Designing a nanobody against the DAC domain of DisA

A phenylalanine on a target loop sits at the heart of this site, touched by several hydrophobic side chains of the starting nanobody. The target is the DAC domain of the DNA integrity scanning protein DisA from Mycobacterium tuberculosis.

Target sequence: RPTLREAVARLAPGTGLRDGLERILRGRTGALIVLGHDENVEAICDGGFSLDVRYAATRLRELCKMDGAVVLSTDGSRIVRANVQLVPDPSIPTDESGTRHRSAERAAIQTGYPVISVSHSMNIVTVYVRGERHVLTDS

Starting binder: EVQLVESGGGLVQPGGSLTLSCAASGFTFTDYIMAWYRQAPGKKRELVAFIPSSGFAFYMDSVKGRFTISRDNAKNSVYLQMNSLRAEDTAVYYCAAVYKATRKSSWGQGTLVTVSS

Modelled complex:
């Protein structure tokens, strides 16, 4: 399971994921993105769409315009879910105050995969991994 | 109560075209993401395309460039224009409505499309 450092490295300039996040920020929409997919991730997904398309930054941006979460395959090459409600275990503690941020932190702890939360109103990107977090500001 | 009725299915030759329609009633149409799914014999039901109330359509890789989804909010209808049909497009096609607030889906009964010589 990835460390916070490894997860943040996937957001390095020039990566497809970074391009997707920048498009989301420019579009002034929020986002909730799970960077991995297995039976544990499926167990916390409710409703929405099941799909299997190649990852593209433009596709990520368009899918994130819908409410809910987008789930990428573990290697990041595919988009596998969109418009899902993440329903992580509510007993998992979180210091976050916003519903999106609380869901992201709990999902990251429960699944062990990185989860990205994008706040339109604050223009920030937060990465959660196994109880750790890293905040990126709009650049 | 959500009601969805598909129409337009039939037998068509490879390379041909067909338009599917779905008439919706019993709900506020603009509160829903509209979608087409299909299920081929022996396969799982799979997403084909969807279109939120904003009108921005999204397509699976297998149909992009050949199929066009559209919606007419005044008529509570969604359409799937299918061009350049292939044998692998043979399936029962289902209209679906996904309520934005709950993400719960409602389904039509389906319309059969057969692509064969």
């Amino acid at each position: 399971r990835p460390t916070l450092r490894e997860a943040v490295a996937r957001l390095a300039p020039g990566t497809g994921l970074r391009d997707g996040l920048e498009r989301i920020l420019r579009g002034r929409t929020g986002a909730l993105i799970v960077l991995g997919h297995d039976e544990n991730v499926e167990a916390i997904c409710d409703g929405g769409f099941s799909l299997d398309v190649r990852y593209a930054a433009t596709r990520l941006r368009e899918l994130c315009k819908m409410d809910g979460a987008v789930v990428l395959s573990t290697d990041g090459s595919r988009i596998v879910r969109a418009n899902v409600q993440l329903v992580p275990d509510p007993s998992i503690p979180t210091d976050e105050s916003g519903t999106r941020h609380r869901s992201a932190e709990r999902a990251a702890i429960q699944t062990g995969y990185p989860v990205i939360s994008v706040s339109h109103s604050m223009n920030i990107v937060t990465v959660y991994v196994r109880g750790e977090r890293h905040v990126l500001t709009d650049s | 109560e959500v009601q969805l009725v598909e129409s337009g299915g039939g037998l068509v030759q490879p390379g041909g075209s067909l338009t599917l329609s779905c008439a919706a009633s019993g709900f506020t149409f603009t509160d829903y993401i509209m979608a087409w799914y299909r299920q081929a014999p022996g396969k799982k039901r799979e997403l084909v395309a969807f279109i939120p109330s904003s009108g921005f359509a999204f397509y699976m890789d297998s149909v992009k460039g050949r199929f066009t989804i559209s919606r007419d909010n005044a008529k509570n209808s969604v359409y799937l224009q299918m061009n350049s049909l292939r044998a692998e497009d043979t399936a029962v096609y289902y209209c679906a409505a996904v309520y934005k607030a709950t993400r719960k889906s409602s389904w039509g009964q389906g319309t059969l499309v057969t692509v064969s010589s």

That phenylalanine is target F49. Numbering runs sequentially along each chain, without an antibody scheme, and all changes are in the binder. Every structure and binding outcome here is computed, and none is measured.

1. Q: What happens to binding with F to W at position 50? A: It probably deteriorates sharply. In CDR2, F50 rests against target F49, L63 and M66, whereas the W variant has no reliable bound structure. The larger ring may not fit this hydrophobic patch.

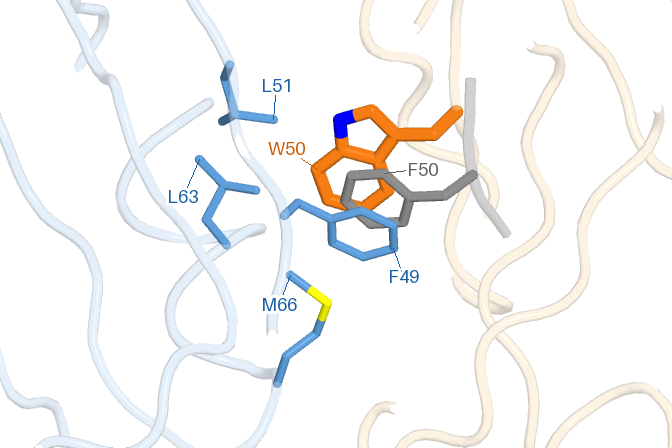
F to W at position 50, with the old side chain gray, the new one orange, and target F49, L51, L63 and M66 blue. In every panel, a dashed line is a polar contact in that particular model; a bond that most other predictions lack is treated as absent in the text.

2. Q: Does K to R at position 104 retain, exceed or fall short of the starting binding? A: It is predicted to retain it. Either CDR3 side chain forms a salt bridge with target D46, suggesting that either positive group serves. Binder D61 also gains a bridge to target R78, but the starting design stays.

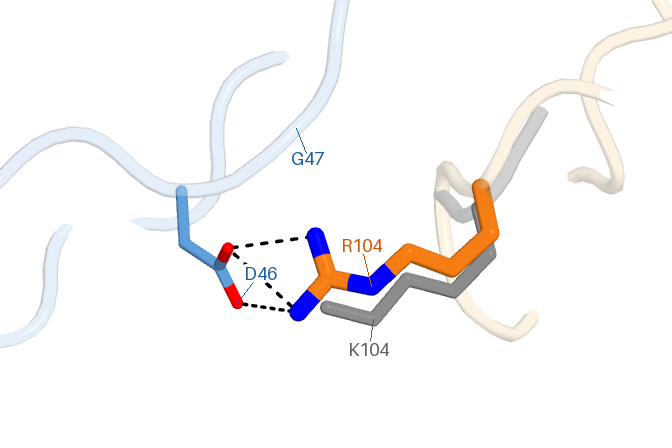
K to R at position 104, beside target D46 and G47.

3. Q: Does F to Y at position 58 hurt binding? A: Yes, a large loss is predicted. F58 of CDR2 lies against target L51, V53, R59 and L63, and with Y the binder cannot be placed confidently. Burying a hydroxyl in these mostly nonpolar surroundings may be costly.

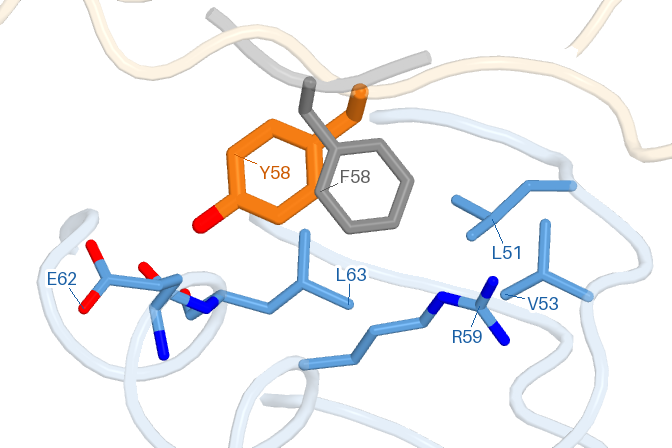
F to Y at position 58, near target L51, V53, R59 and L63.

4. Q: What happens with I to Q at position 33 and V to Y at position 98? A: Predicted binding falls steeply. Both original residues touch target F49, and binder I33 also reaches target M66. No dependable complex emerges, so added polarity, added bulk or both could be responsible.

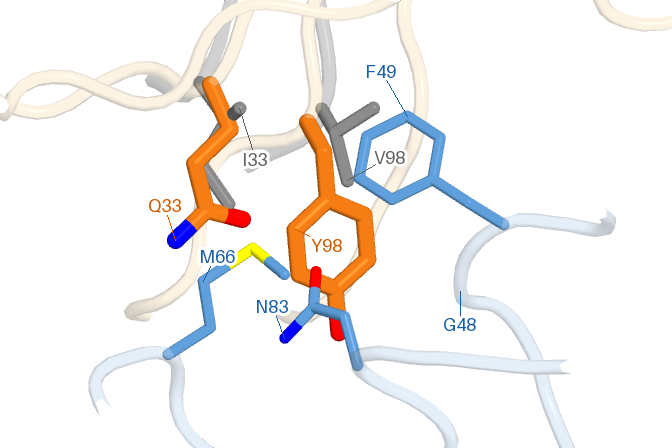
I to Q at position 33 and V to Y at position 98, near target F49 and M66.

5. Q: How do F to V at position 50 and R to N at position 103 compare with the start? A: They probably retain its binding. Binder V50 keeps target F49 but loses L63 and M66. Binder N103 gives up target D67, V84 and Q85 while gaining a backbone hydrogen bond with G48. Gains and losses may cancel, and neither change is kept.

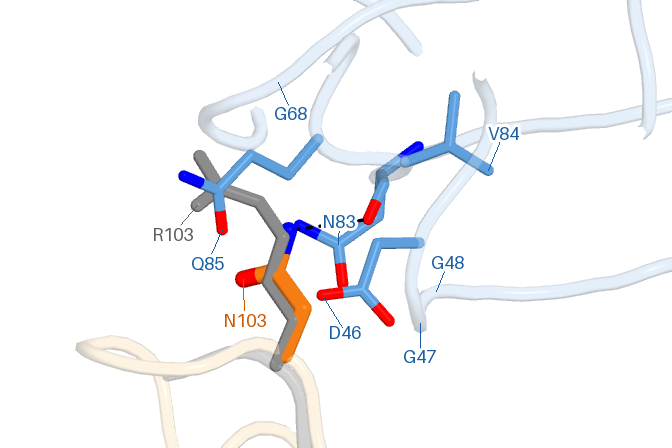
R to N at position 103, near target G47, G48 and N83.

6. Q: Do V to N at position 98 and K to R at position 104 hurt binding? A: No, they are predicted to help, and both carry forward. The positions still contact target F49 and D46, respectively, and binder D61 gains a salt bridge to target R78. R104 alone gives that bridge without benefit in trial 2, which points to N98, though its contacts do not explain why.

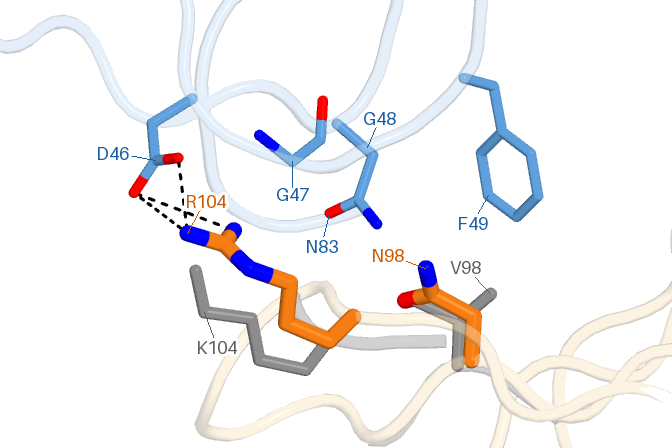
V to N at position 98 and K to R at position 104, near target D46, F49 and N83.

7. Q: What happens with N to Q at position 98? A: Binding probably stays level. The longer amide still touches target F49, so an extra methylene seems tolerable, although binder R103 loses its backbone bond to target G48. N98 stays.

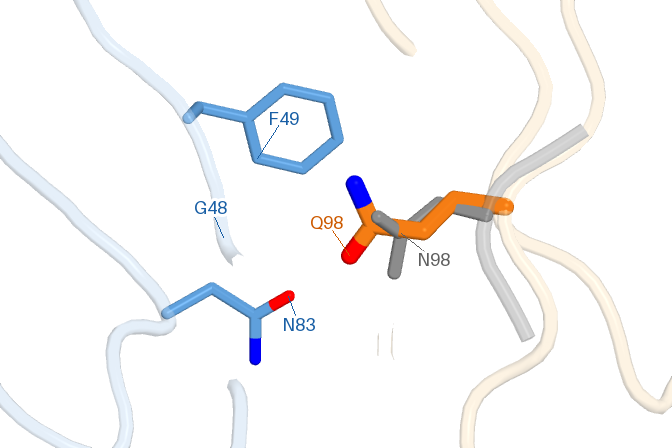
N to Q at position 98, beside target G48, F49 and N83.

8. Q: Do I to L at position 33 and F to I at position 50 match, exceed or fall short of the best design so far? A: They fall short in predicted binding. Binder L33 adds target M66 to its F49 contact, while binder I50 loses target L63. The pair may fit the patch less snugly, but neither change is tested alone.

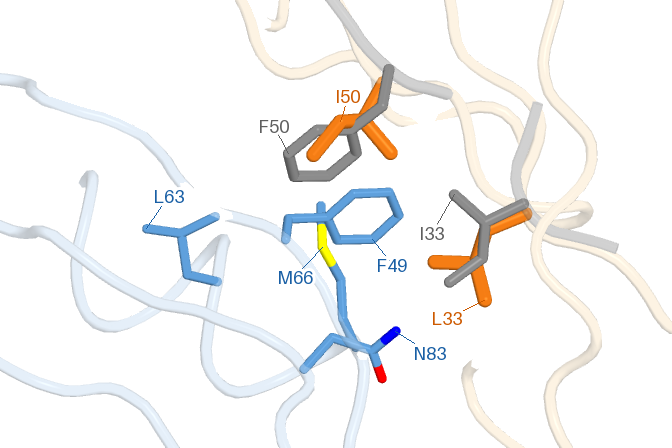
I to L at position 33 and F to I at position 50, near target F49, L63 and M66.

9. Q: Do P to Y at position 52, F to K at position 56 and F to S at position 58 hurt binding? A: Yes, severely in the prediction, with no credible bound arrangement. The original residues cover target M66, E62 and the patch around V53, respectively. Losing the F58 ring is one plausible cause, but the effects cannot be separated.

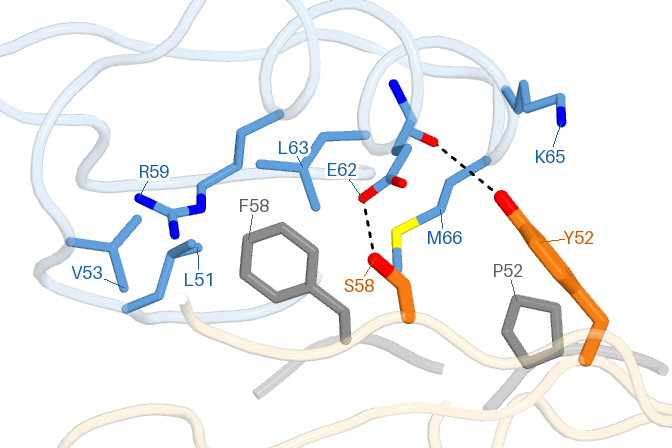
P to Y at position 52 and F to S at position 58, near target V53, L63 and M66.

10. Q: What happens with R to N at position 103 alone? A: Binding probably deteriorates. The shorter, neutral residue loses target D67, V84 and Q85, and binder R104 loses its bridge to target D46. Reach and charge may matter, though the level result in trial 5 suggests the cost depends on the rest of the binder.

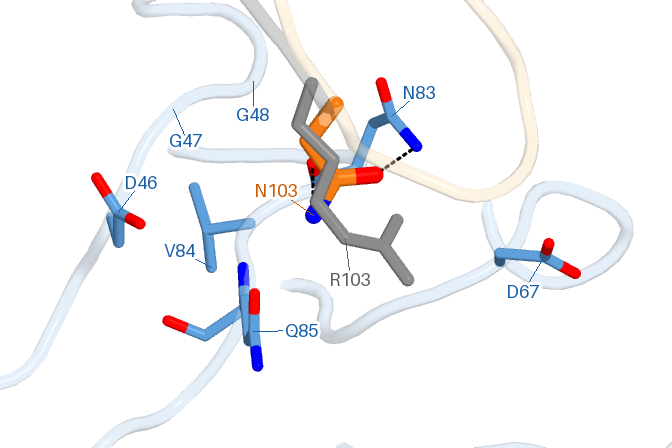
R to N at position 103, near target D67, N83, V84 and Q85.

11. Q: How does S to T at position 105 compare with the best design so far? A: Its predicted binding falls slightly short. Neither residue touches the target consistently, so the effect is presumably indirect, perhaps through the lost salt bridge between binder R104 and target D46.

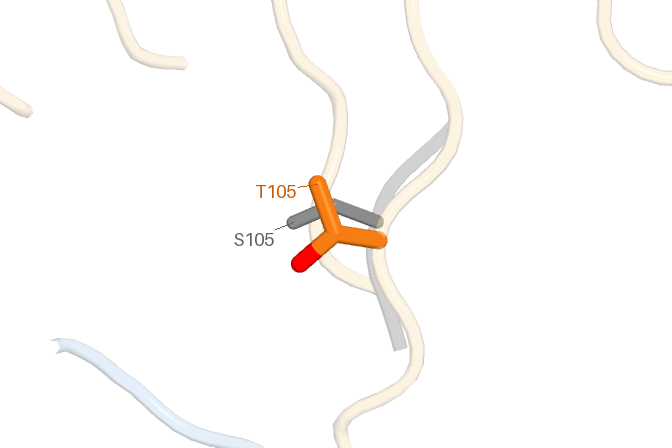
S to T at position 105, with no target residue near enough to draw.

12. Q: Does P to A at position 52 hurt binding? A: No, predicted binding is essentially unchanged. The contact with target M66 disappears, suggesting that it contributes little from this position. P52 stays.

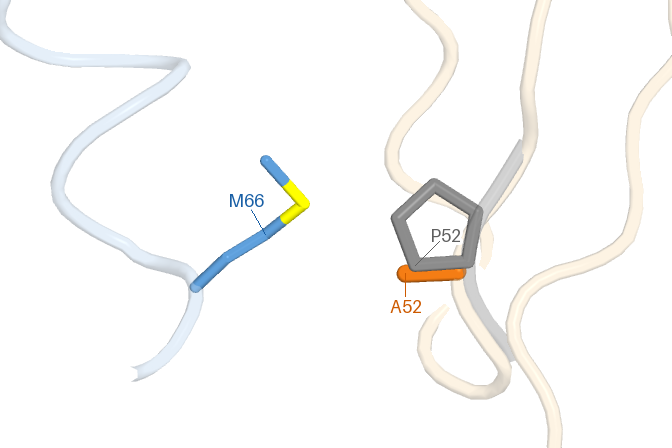
P to A at position 52, beside target M66.

13. Q: What happens with F to Y at position 50 and P to L at position 52? A: Binding probably deteriorates greatly. Both original residues touch target M66, and the variant finds no convincing placement. As in trial 1, enlarging F50 may crowd the patch, though L52 could share the blame.

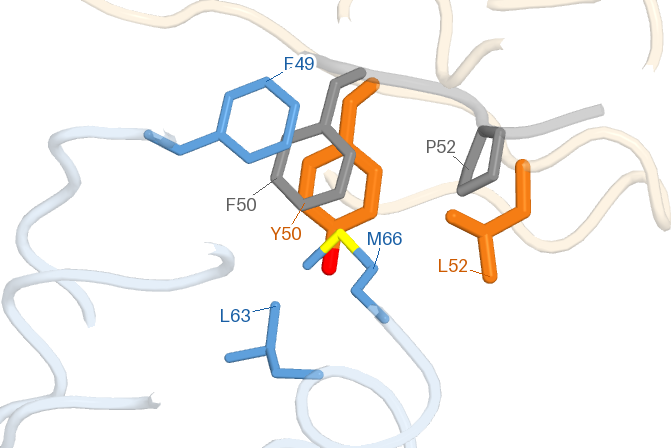
F to Y at position 50 and P to L at position 52, near target F49, L63 and M66.

14. Q: Does R to F at position 103 match, exceed or fall short of the best design so far? A: It is predicted to fall far short. The ring touches much the same surface but loses arginine's hydrogen bonds to target D67 and N83. Binder F58, M60 and D61 also lose target V53. An uncharged aromatic may suit this polar spot poorly.

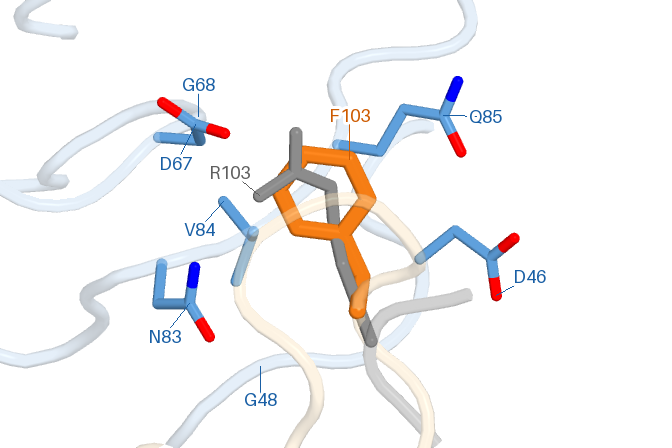
R to F at position 103, near target D67, G68, N83 and Q85.

15. Q: Does I to K at position 33 hurt binding? A: Yes, the expected loss is large. I33 of CDR1 leans on target F49, and with K no trustworthy complex is found. A charge beside that ring is probably hard to bury.

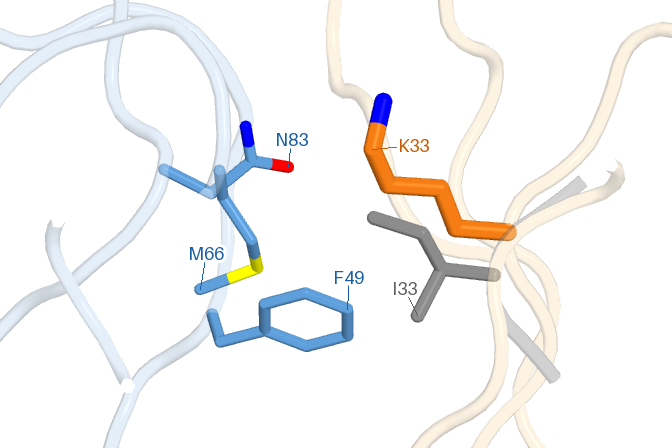
I to K at position 33, near target F49, M66 and N83.

16. Q: What happens with R to K at position 103? A: Binding probably improves, and K103 carries forward. It keeps the backbone bond to target G48 and lies along D67, N83, V84 and Q85. Arginine's other hydrogen bonds go, while binder N98 gains one to target N83. A slimmer positive side chain may fit better, though the contacts do not settle this.

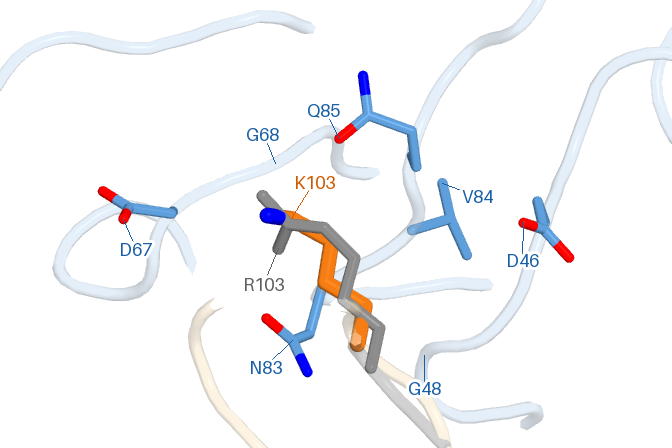
R to K at position 103, near target G48, D67, N83 and Q85.

17. Q: How does N to W at position 98 compare with the best design so far? A: Its computed binding falls far short. W98 touches target G48 and F49 but loses the hydrogen bond to N83. Binder K103 loses its hold on target G48, D67 and N83, suggesting that the bulky ring displaces CDR3.

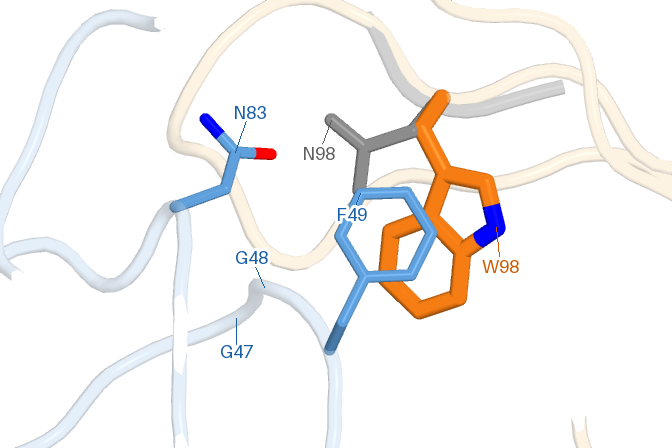
N to W at position 98, near target G48, F49 and N83.

18. Q: Do S to D at position 54, F to S at position 56 and R to K at position 104 hurt binding? A: No, they are predicted to help slightly, and all are kept. Binder D54, at a position previously out of contact, only grazes target K65, as does binder S56, which gives up target E62. Binder K104 keeps the bridge to target D46, and binder P52 leaves target M66. An acid near K65 may help, but no single change can be credited.

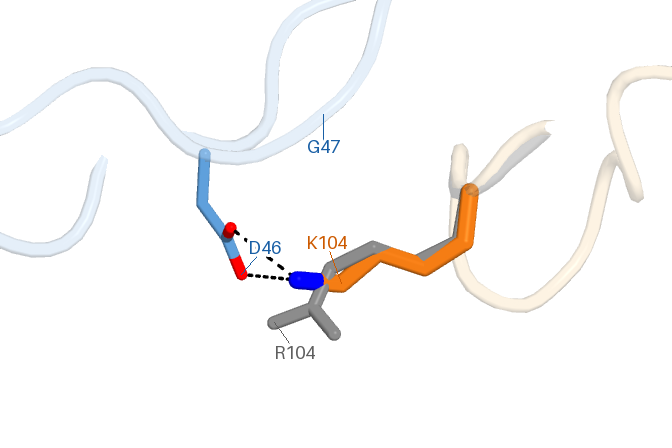
R to K at position 104, beside target D46 and G47.

The best design overall comes from trial 18 and is predicted to bind far better than the start, with a confidently modelled interface. It differs by D54, S56, N98 and K103, with position 104 back at K.

Final binder: EVQLVESGGGLVQPGGSLTLSCAASGFTFTDYIMAWYRQAPGKKRELVAFIPSDGSAFYMDSVKGRFTISRDNAKNSVYLQMNSLRAEDTAVYYCAANYKATKKSSWGQGTLVTVSS

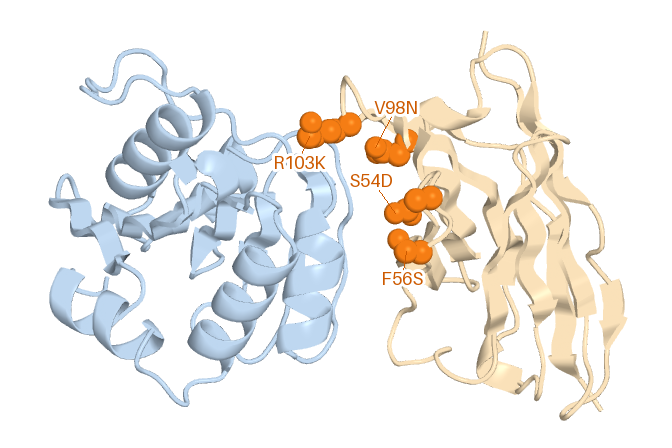
The final complex, with the target pale blue, the binder pale orange and side chains that differ from the start as orange spheres.

The predictions favor a closely fitted hydrophobic centre. Binder I33, L47 and F50 surround target F49, with F50 also covering target L63 and M66, while binder F58 and M60 cover target L51 and V53.

Around that centre they favor polar side chains. Position 98 does best with an amide near target F49 and N83. Position 103 does best with K, which forms a salt bridge to target D67 in the final model, and position 104 takes K or R opposite target D46. Binder D61, never varied, pairs with target R59, while positions 52 and 56 appear to tolerate smaller residues.

The predictions argue against a charge at position 33, a larger ring at 50, a ring hydroxyl at 58, and aromatic bulk at 98 or 103.